Side-chain swaps in a nanobody designed against an SCP2 domain protein

The target is an SCP2 sterol-binding domain-containing protein from Actinomycetota.

Target sequence: MTTGTSERRRSPAAAFFDDLAGRGCEPLLKNVSGTIRFDLDDGGRVEHWSVSIDEGDVAVSHSRARADAVIRLAKSTFEGMIGGRVNAMAATLRGELVAEGDLSLMTMFQRVFPGPAGT

Starting nanobody, numbered sequentially along the chain: EVQLVESGGGLVQTGGSLRLSCTASGSISDFYATGWYRQVPGTQYELVAGIYSSGETDYEDSVKGRFTISRDNAKNTLYLQMNSLKPEDTGMYYCAGNMSGKRNTSWGQGTQVTVSS

A model of the two together, with the target as the first chain:
């Protein structure tokens, strides 16, 4: 059984979540509360990243517990999104992700991705 | 599955306007995201405009300020208001939608928009 922890170098996805958790409060998520779980598929292995938000205060874990929203996509697609190479709306409409649960929470969270904000 | 049917395309002169409509056979409110793609034959599909169920929108740079996307959930209809049309806007326009909890994307059959000089 793979624990998903032992790789030497952090992936861009792991770096994103670690950075987000280290900020204390994310201003773009002020007045946002809820839990979003990202299920990132990495070649058949699924990484779980649970983001808990309390009026902008972000905590991140690897919990598989129930969340208010769940987003499932390929890890490479997610990494393209945080790198500004993949537009989240376009990826959604191409069927590259599955989004379920609190849809407005998911939309508000996308504000932390680069890309759409620059246009 | 939910069917999407586009209408409102046609021939228009440069500087003109058209409003495209896309009607869903089921509830459009079940879509997390809906939008319009266009294709000039022999090219890739290009996202023109998209709108999330939250109301947040995204536009391709070349259409910003000229096109407006909107949803009317009561009429199960997605709209694209296209103003100040240019010959380069010519193409087949497709309505698309991604339902909450589903991976697959629903596509319409397309409606032709032709902008003459």
């Amino acid at each position: 059984m793979t624990t998903g922890t032992s790789e030497r170098r952090r992936s861009p996805a792991a770096a994103f979540f670690d950075d987000l958790a280290g900020r204390g409060c994310e201003p773009l998520l002020k007045n946002v509360s809820g839990t979003i779980r990202f299920d990132l598929d990495d070649g058949g292995r699924v990484e779980h990243w649970s983001v808990s938000i309390d009026e902008g205060d972000v905590a991140v874990s690897h919990s598989r517990a129930r969340a208010d929203a769940v987003i499932r996509l390929a890890k490479s697609t997610f990494e393209g999104m945080i790198g500004g190479r993949v537009n989240a709306m376009a990826a959604t409409l191409r069927g590259e992700l599955v989004a379920e649960g609190d849809l407005s929470l998911m939309t508000m969270f996308q504000r932390v991705f680069p890309g759409p904000a620059g246009t | 599955e939910v069917q999407l049917v586009e209408s409102g395309g046609g021939l228009v002169q440069t500087g003109g306007s058209l409003r495209l409509s896309c009607t869903a056979s089921g509830s459009i409110s079940d879509f997390y995201a809906t939008g319009w793609y266009r294709q000039v034959p022999g090219t890739q599909y290009e996202l023109v405009a998209g709108i999330y169920s939250s109301g947040e929108t995204d536009y391709e740079d070349s259409v910003k300020g000229r096109f407006t996307i909107s949803r009317d959930n009561a009429k199960n209809t997605l709209y694209l208001q296209m103003n100040s049309l240019k010959p380069e806007d010519t193409g087949m326009y497709y309505c698309a939608g991604n339902m909450s909890g589903k991976r697959n994307t629903s596509w319409g059959q397309g409606t032709q928009v032709t902008v003459s000089s």

All structures and outcomes described here are computed predictions, and none has been checked by experiment.

The first design places methionine and proline at the nanobody's Tyr32 and Ile51, respectively, and is strongly disfavored by the calculation. In the parent, Tyr32 of CDR1 rests against target Thr92, Ala99 and Leu103, while Ile51 of CDR2 only grazes target Met89. The variant cannot be placed reliably. Loss of the ring or distortion of the backbone by proline could be responsible.

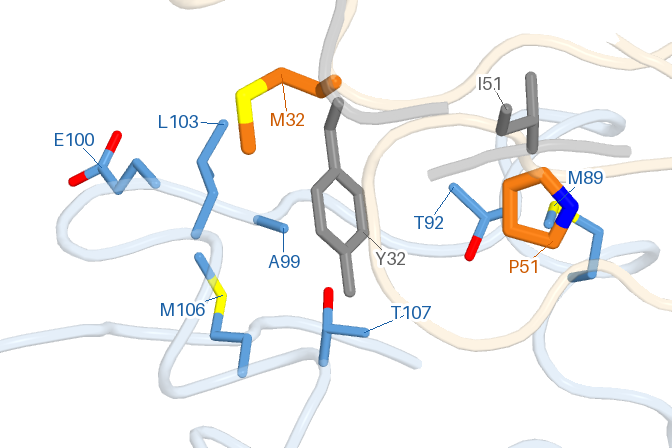
Tyr32Met and Ile51Pro are laid onto the parent's pose near target Met89, Thr92 and Leu103, with old side chains gray, new ones orange and target residues blue. Here and below, any dashes link polar atoms that lie close in one sampled model; the discussion ignores those that don't recur across predictions.

With isoleucine in place of Tyr32, glycine for Ala33, tryptophan for Gly35 and leucine for Asp58, predicted binding is much weaker. The parent's Ala33 contacts target Thr92 and Leu93, and its Asp58 hydrogen-bonds to target Asn87. No dependable complex emerges, possibly because tryptophan cannot fit where glycine sat beside target Leu93.

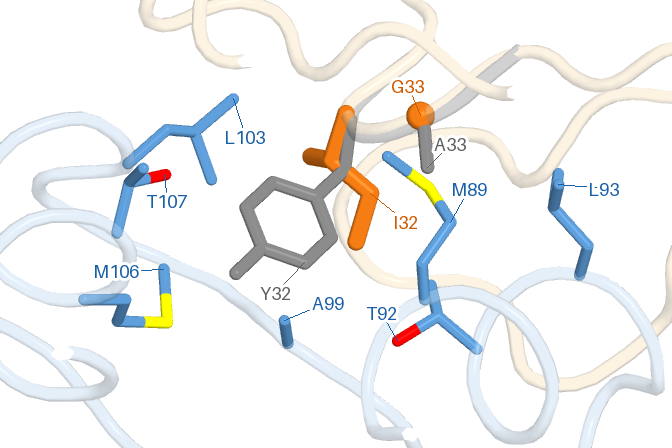
Tyr32Ile and Ala33Gly are overlaid on the parent's pose near target Thr92, Leu93 and Leu103.

Phenylalanine in place of Tyr32 comes with alanine for Ser100, asparagine for Gly101 and arginine for Lys102 in CDR3. Predicted affinity increases greatly. Phe32 keeps target Thr92 and Leu103 and exchanges Ala99 for Met106, suggesting that this largely nonpolar patch suits a ring without a hydroxyl. The backbone-to-backbone hydrogen bond with target Ala99 passes from binder position 101 to Ala100, and binder Asn98 gains a bond to the backbone of target Thr92. No swap can be credited alone, and all four carry forward in the new parent.

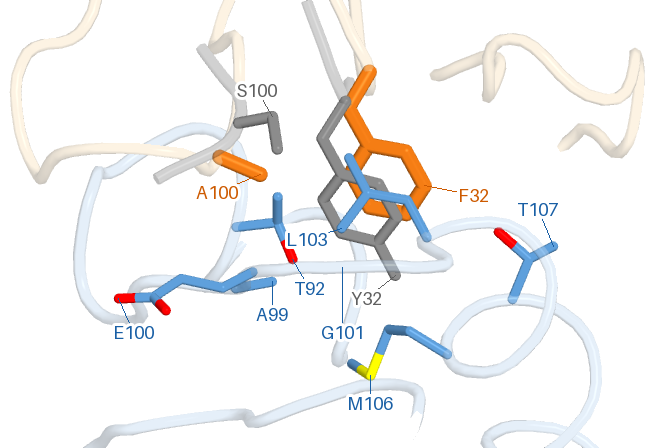
Tyr32Phe and Ser100Ala are shown with target Thr92, Ala99, Leu103 and Met106.

A design with leucine in place of Tyr52, serine for Asp58, leucine for Arg103 and phenylalanine for Thr105 underperforms badly in silico. The parent residues hydrogen-bond to target Asn87 and to the target backbone at Met89, Leu93, Gly95 and Glu96. Without these bonds, which may set its orientation, the nanobody docks differently, bringing its Leu103 against target Met81 and Phe113.

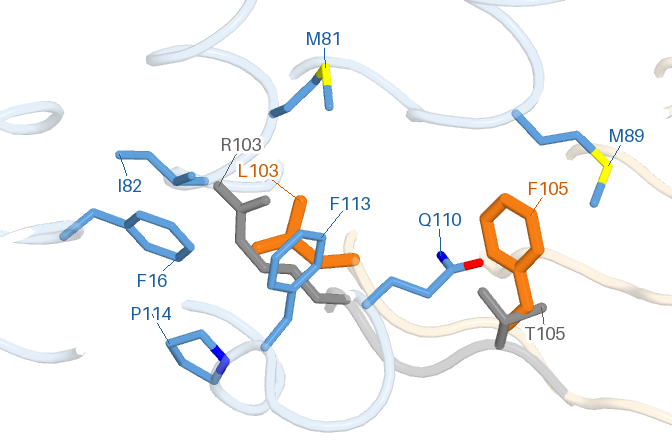
Arg103Leu and Thr105Phe appear near target Met81, Met89, Gln110 and Phe113, with the parent laid onto the new pose.

Valine in place of Ile51 and alanine in place of Asn98 have a negative predicted effect. Position 51 remains peripheral. Ala98 still touches target Thr92 and Leu93 but lacks the amide that bonded to the Thr92 backbone. Binder Thr105 also loses its bond to target Gly95, so CDR3 may be less well seated.

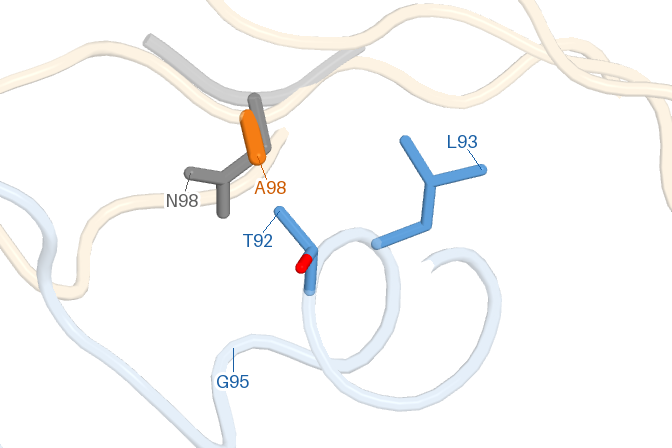
Asn98Ala is shown with target Thr92, Leu93 and Gly95.

With threonine in place of Ser54 and aspartate in place of Asn101, the design outperforms the parent in silico. Ser54 in CDR2 hardly reaches target Thr107, whereas Thr54 hydrogen-bonds to it and also lies against Leu103 and Ser104 on the same target helix. Position 101 stays marginal. The added methyl group plausibly improves the fit enough to offset bonds lost to the target backbone at Ala90, Thr92 and Gly95, although its effect is not isolated. This design becomes the parent.

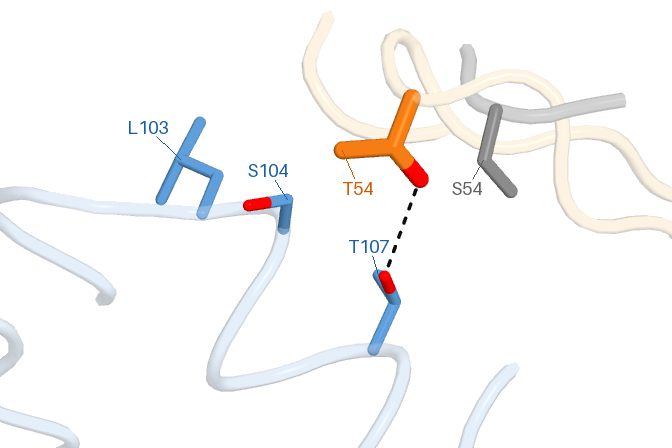
Ser54Thr is shown with target Leu103, Ser104 and Thr107.

Glycine in place of Phe32 is paired with tryptophan in place of Tyr52, and predicted affinity decreases. Gly32 gives up nearly all of the ring's contacts. Trp52 reaches the vacated patch at target Thr92, Leu103 and Met106, but lacks tyrosine's hydrogen bonds to target Gln110 and the Met89 backbone. One large ring apparently cannot do the work of both.

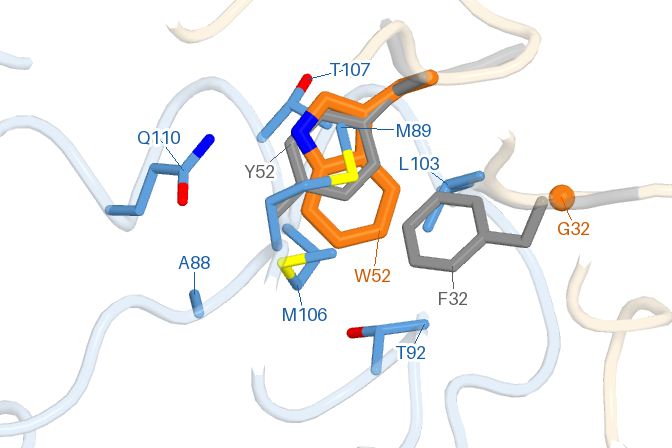
Phe32Gly and Tyr52Trp are shown with target Met89, Leu103, Met106 and Gln110.

Asparagine in place of Asp58, with aspartate in place of Asn98, is heavily disfavored by the calculation. In the parent, Asp58 bonds to target Asn87, and Asn98 lies against target Thr92 and Leu93. The variant has no trustworthy binding geometry. Burying a negative charge at position 98, near the carbonyls at the end of a target helix, could be costly.

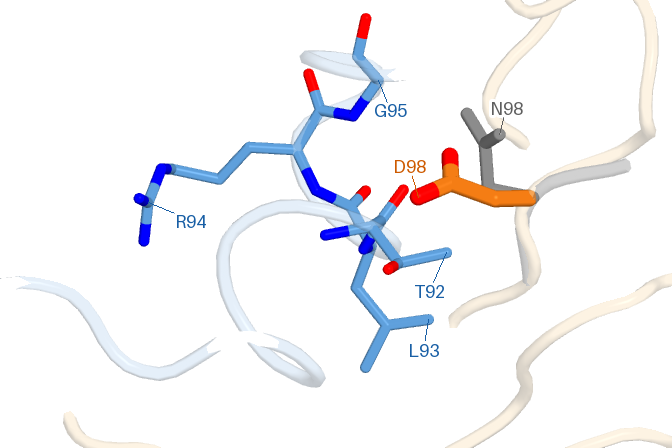
Asn98Asp is overlaid on the parent's pose near target Thr92, Leu93 and Arg94.

For asparagine in place of Thr54, histidine for Asp58, tyrosine for Ala96 and leucine for Ala100, the predicted effect is strongly negative. Leu100 adds contacts with target Thr92, Leu97 and Met106, and His58 keeps the bond to target Asn87. Asn54, however, loses target Leu103, Ser104 and the bond to Thr107, while bulky Tyr96 gains nothing. These changes may outweigh the added nonpolar contact.

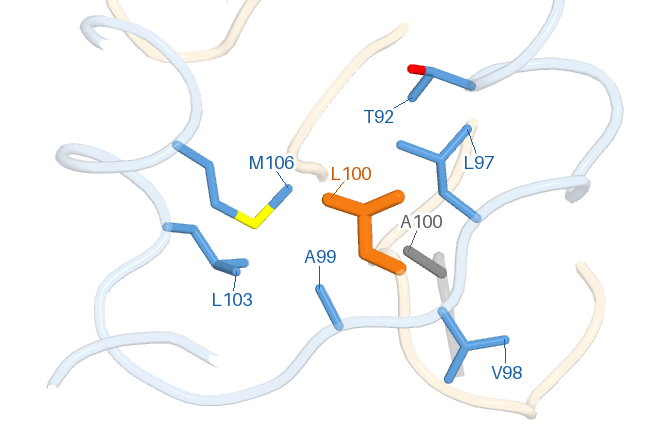
Ala100Leu is shown with target Thr92, Leu97, Ala99 and Met106.

Leucine in place of Thr34, threonine for Ala96, proline for Asp101 and phenylalanine for Arg102 make predicted binding far weaker. Removing Arg102 relieves a like-charge approach to target Arg72 but forfeits contact with target Val98. The other three positions scarcely meet the target before or after, so the cost may be indirect, perhaps through altered loop shape.

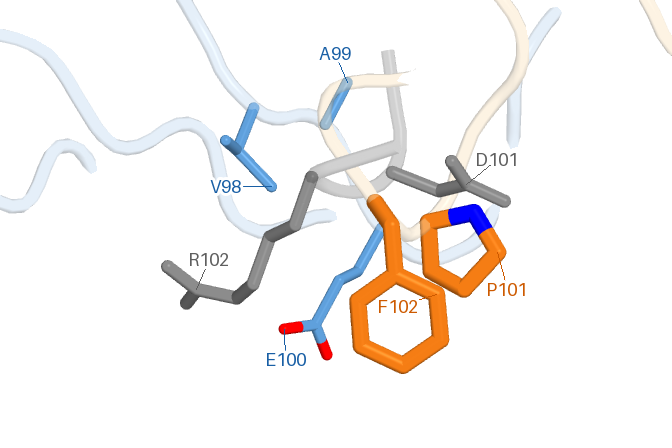
Asp101Pro and Arg102Phe appear near target Val98, Ala99 and Glu100, with the parent laid onto the new pose.

With serine in place of Asp58 and phenylalanine in place of Asn98, predicted affinity decreases sharply. Both positions keep their target partners, Asn87 and Met89 for the serine and Thr92 and Leu93 for the phenylalanine. Binder Ala33 loses target Thr92, however, and Ala100 loses its backbone bond to target Ala99, suggesting that the ring displaces its neighbors.

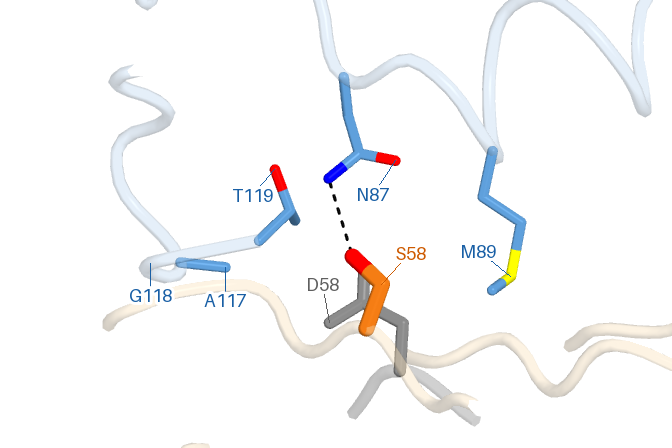
Asp58Ser is shown with target Asn87 and Met89.

Another design has tryptophan in place of both Phe32 and Asp101, leucine for Asp58 and asparagine for Ala96. It underperforms by a wide margin in silico. Trp32 gains a hydrogen bond to target Thr107 as binder Thr54 loses its own. Asn96 bonds to the backbone of target Leu93, and Trp101 makes little contact. Leu58 cannot bond to target Asn87, but these mixed changes do not readily explain so large a drop.

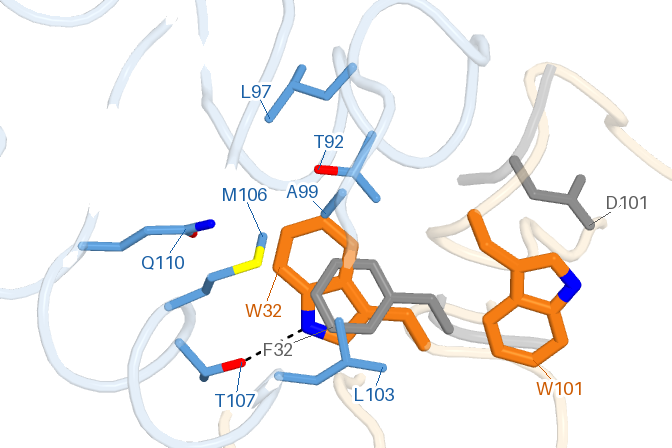
Phe32Trp and Asp101Trp are shown with target Ala99, Leu103, Met106 and Thr107.

Asparagine in place of Asp58 and glycine in place of Asp101 give weaker predicted binding. Asn58 retains target Asn87 and Met89, while Gly101 takes over the backbone bond to target Ala99 from binder Ala100. Lost charge or greater loop flexibility may matter, though the contacts do not settle this. Because Asn58 permits a defined complex here, Asp98 is the likelier source of disruption in the earlier pairing.

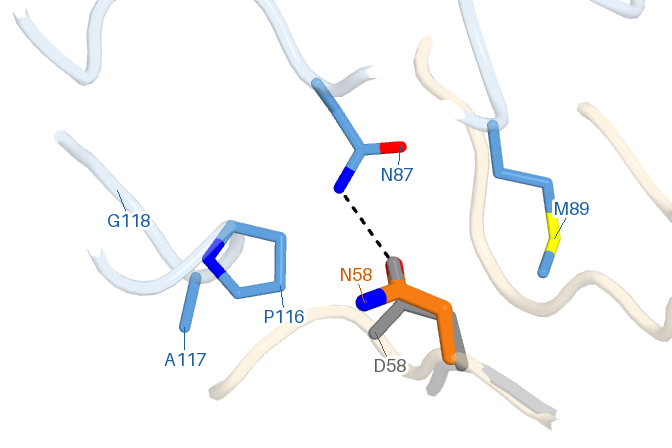
Asp58Asn is shown with target Asn87 and Met89.

Phenylalanine in place of both Gly50 and Tyr52 is strongly disfavored by the calculation. The parent's Gly50 lies at the edge of target Met89, against which Tyr52 also rests. No reliable pose is found. A new ring could crowd this spot, and Phe52 lacks the hydroxyl needed to bond to target Met89 and Gln110.

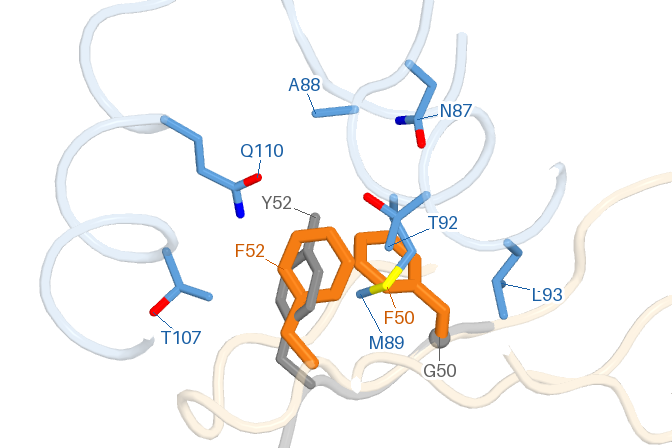
Gly50Phe and Tyr52Phe are overlaid on the parent's pose near target Met89, Thr107 and Gln110.

With asparagine in place of Gly35 and tyrosine in place of Thr105, the predicted effect is large and negative. In the parent, Gly35 brushes target Leu93 and Thr105 bonds to that residue's backbone. The variant's placement is uncertain, but the larger side chains may leave too little room for this leucine.

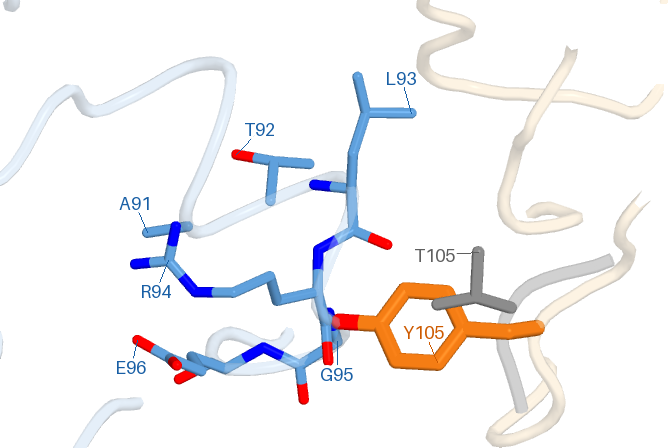
Thr105Tyr is overlaid on the parent's pose near target Leu93, Arg94 and Gly95.

Histidine in place of Tyr52 accompanies lysine in place of Asp58, and predicted affinity decreases steeply. Both parent residues touch target Met89, and they bond to target Gln110 and Asn87, respectively. No convincing complex is obtained. Histidine may be too short to reproduce tyrosine's bonds, while lysine reverses the charge and removes a hydrogen-bond acceptor.

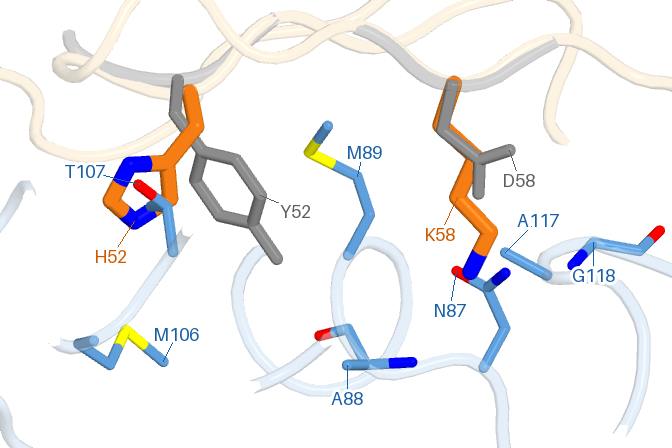
Tyr52His and Asp58Lys are overlaid on the parent's pose near target Asn87, Met89 and Thr107.

The best design overall carries Phe32, Thr54, Ala100, Asp101 and Arg102. Its interface is modelled with confidence, and its predicted binding is much stronger than that of the starting nanobody.

Final sequence: EVQLVESGGGLVQTGGSLRLSCTASGSISDFFATGWYRQVPGTQYELVAGIYSTGETDYEDSVKGRFTISRDNAKNTLYLQMNSLKPEDTGMYYCAGNMADRRNTSWGQGTQVTVSS

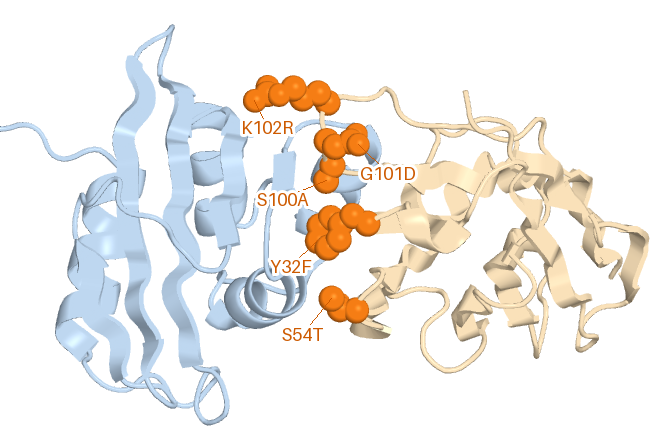
The whole final complex is shown with the target pale blue, the binder pale orange and side chains that differ from the start as orange spheres.

Against this target, the predictions favor phenylalanine at binder position 32, over target Thr92, Leu103 and Met106. In CDR2 they favor side chains that combine close fit with polar bonds: Tyr52 at target Met89 and Gln110, Thr54 at target Thr107, and Asp58 at target Asn87. In CDR3 they favor a compact, neutral Asn98 against target Thr92 and Leu93, with small Ala100 and Thr105 bonding to the target backbone. Binder Glu56 forms a salt bridge with target Arg111, and framework Tyr37 and Leu47 join Ala33 around target Leu93, although positions 37, 47 and 56 are never varied.

The calculations disfavor every design that replaces binder Tyr52, Asp58 or Asn98, enlarges Gly35, Gly50 or Ala96, or introduces proline. Because swaps always come in groups, these preferences are inferences. Together they point to modest changes in size that refine the fit and leave room for target Met89 and Leu93.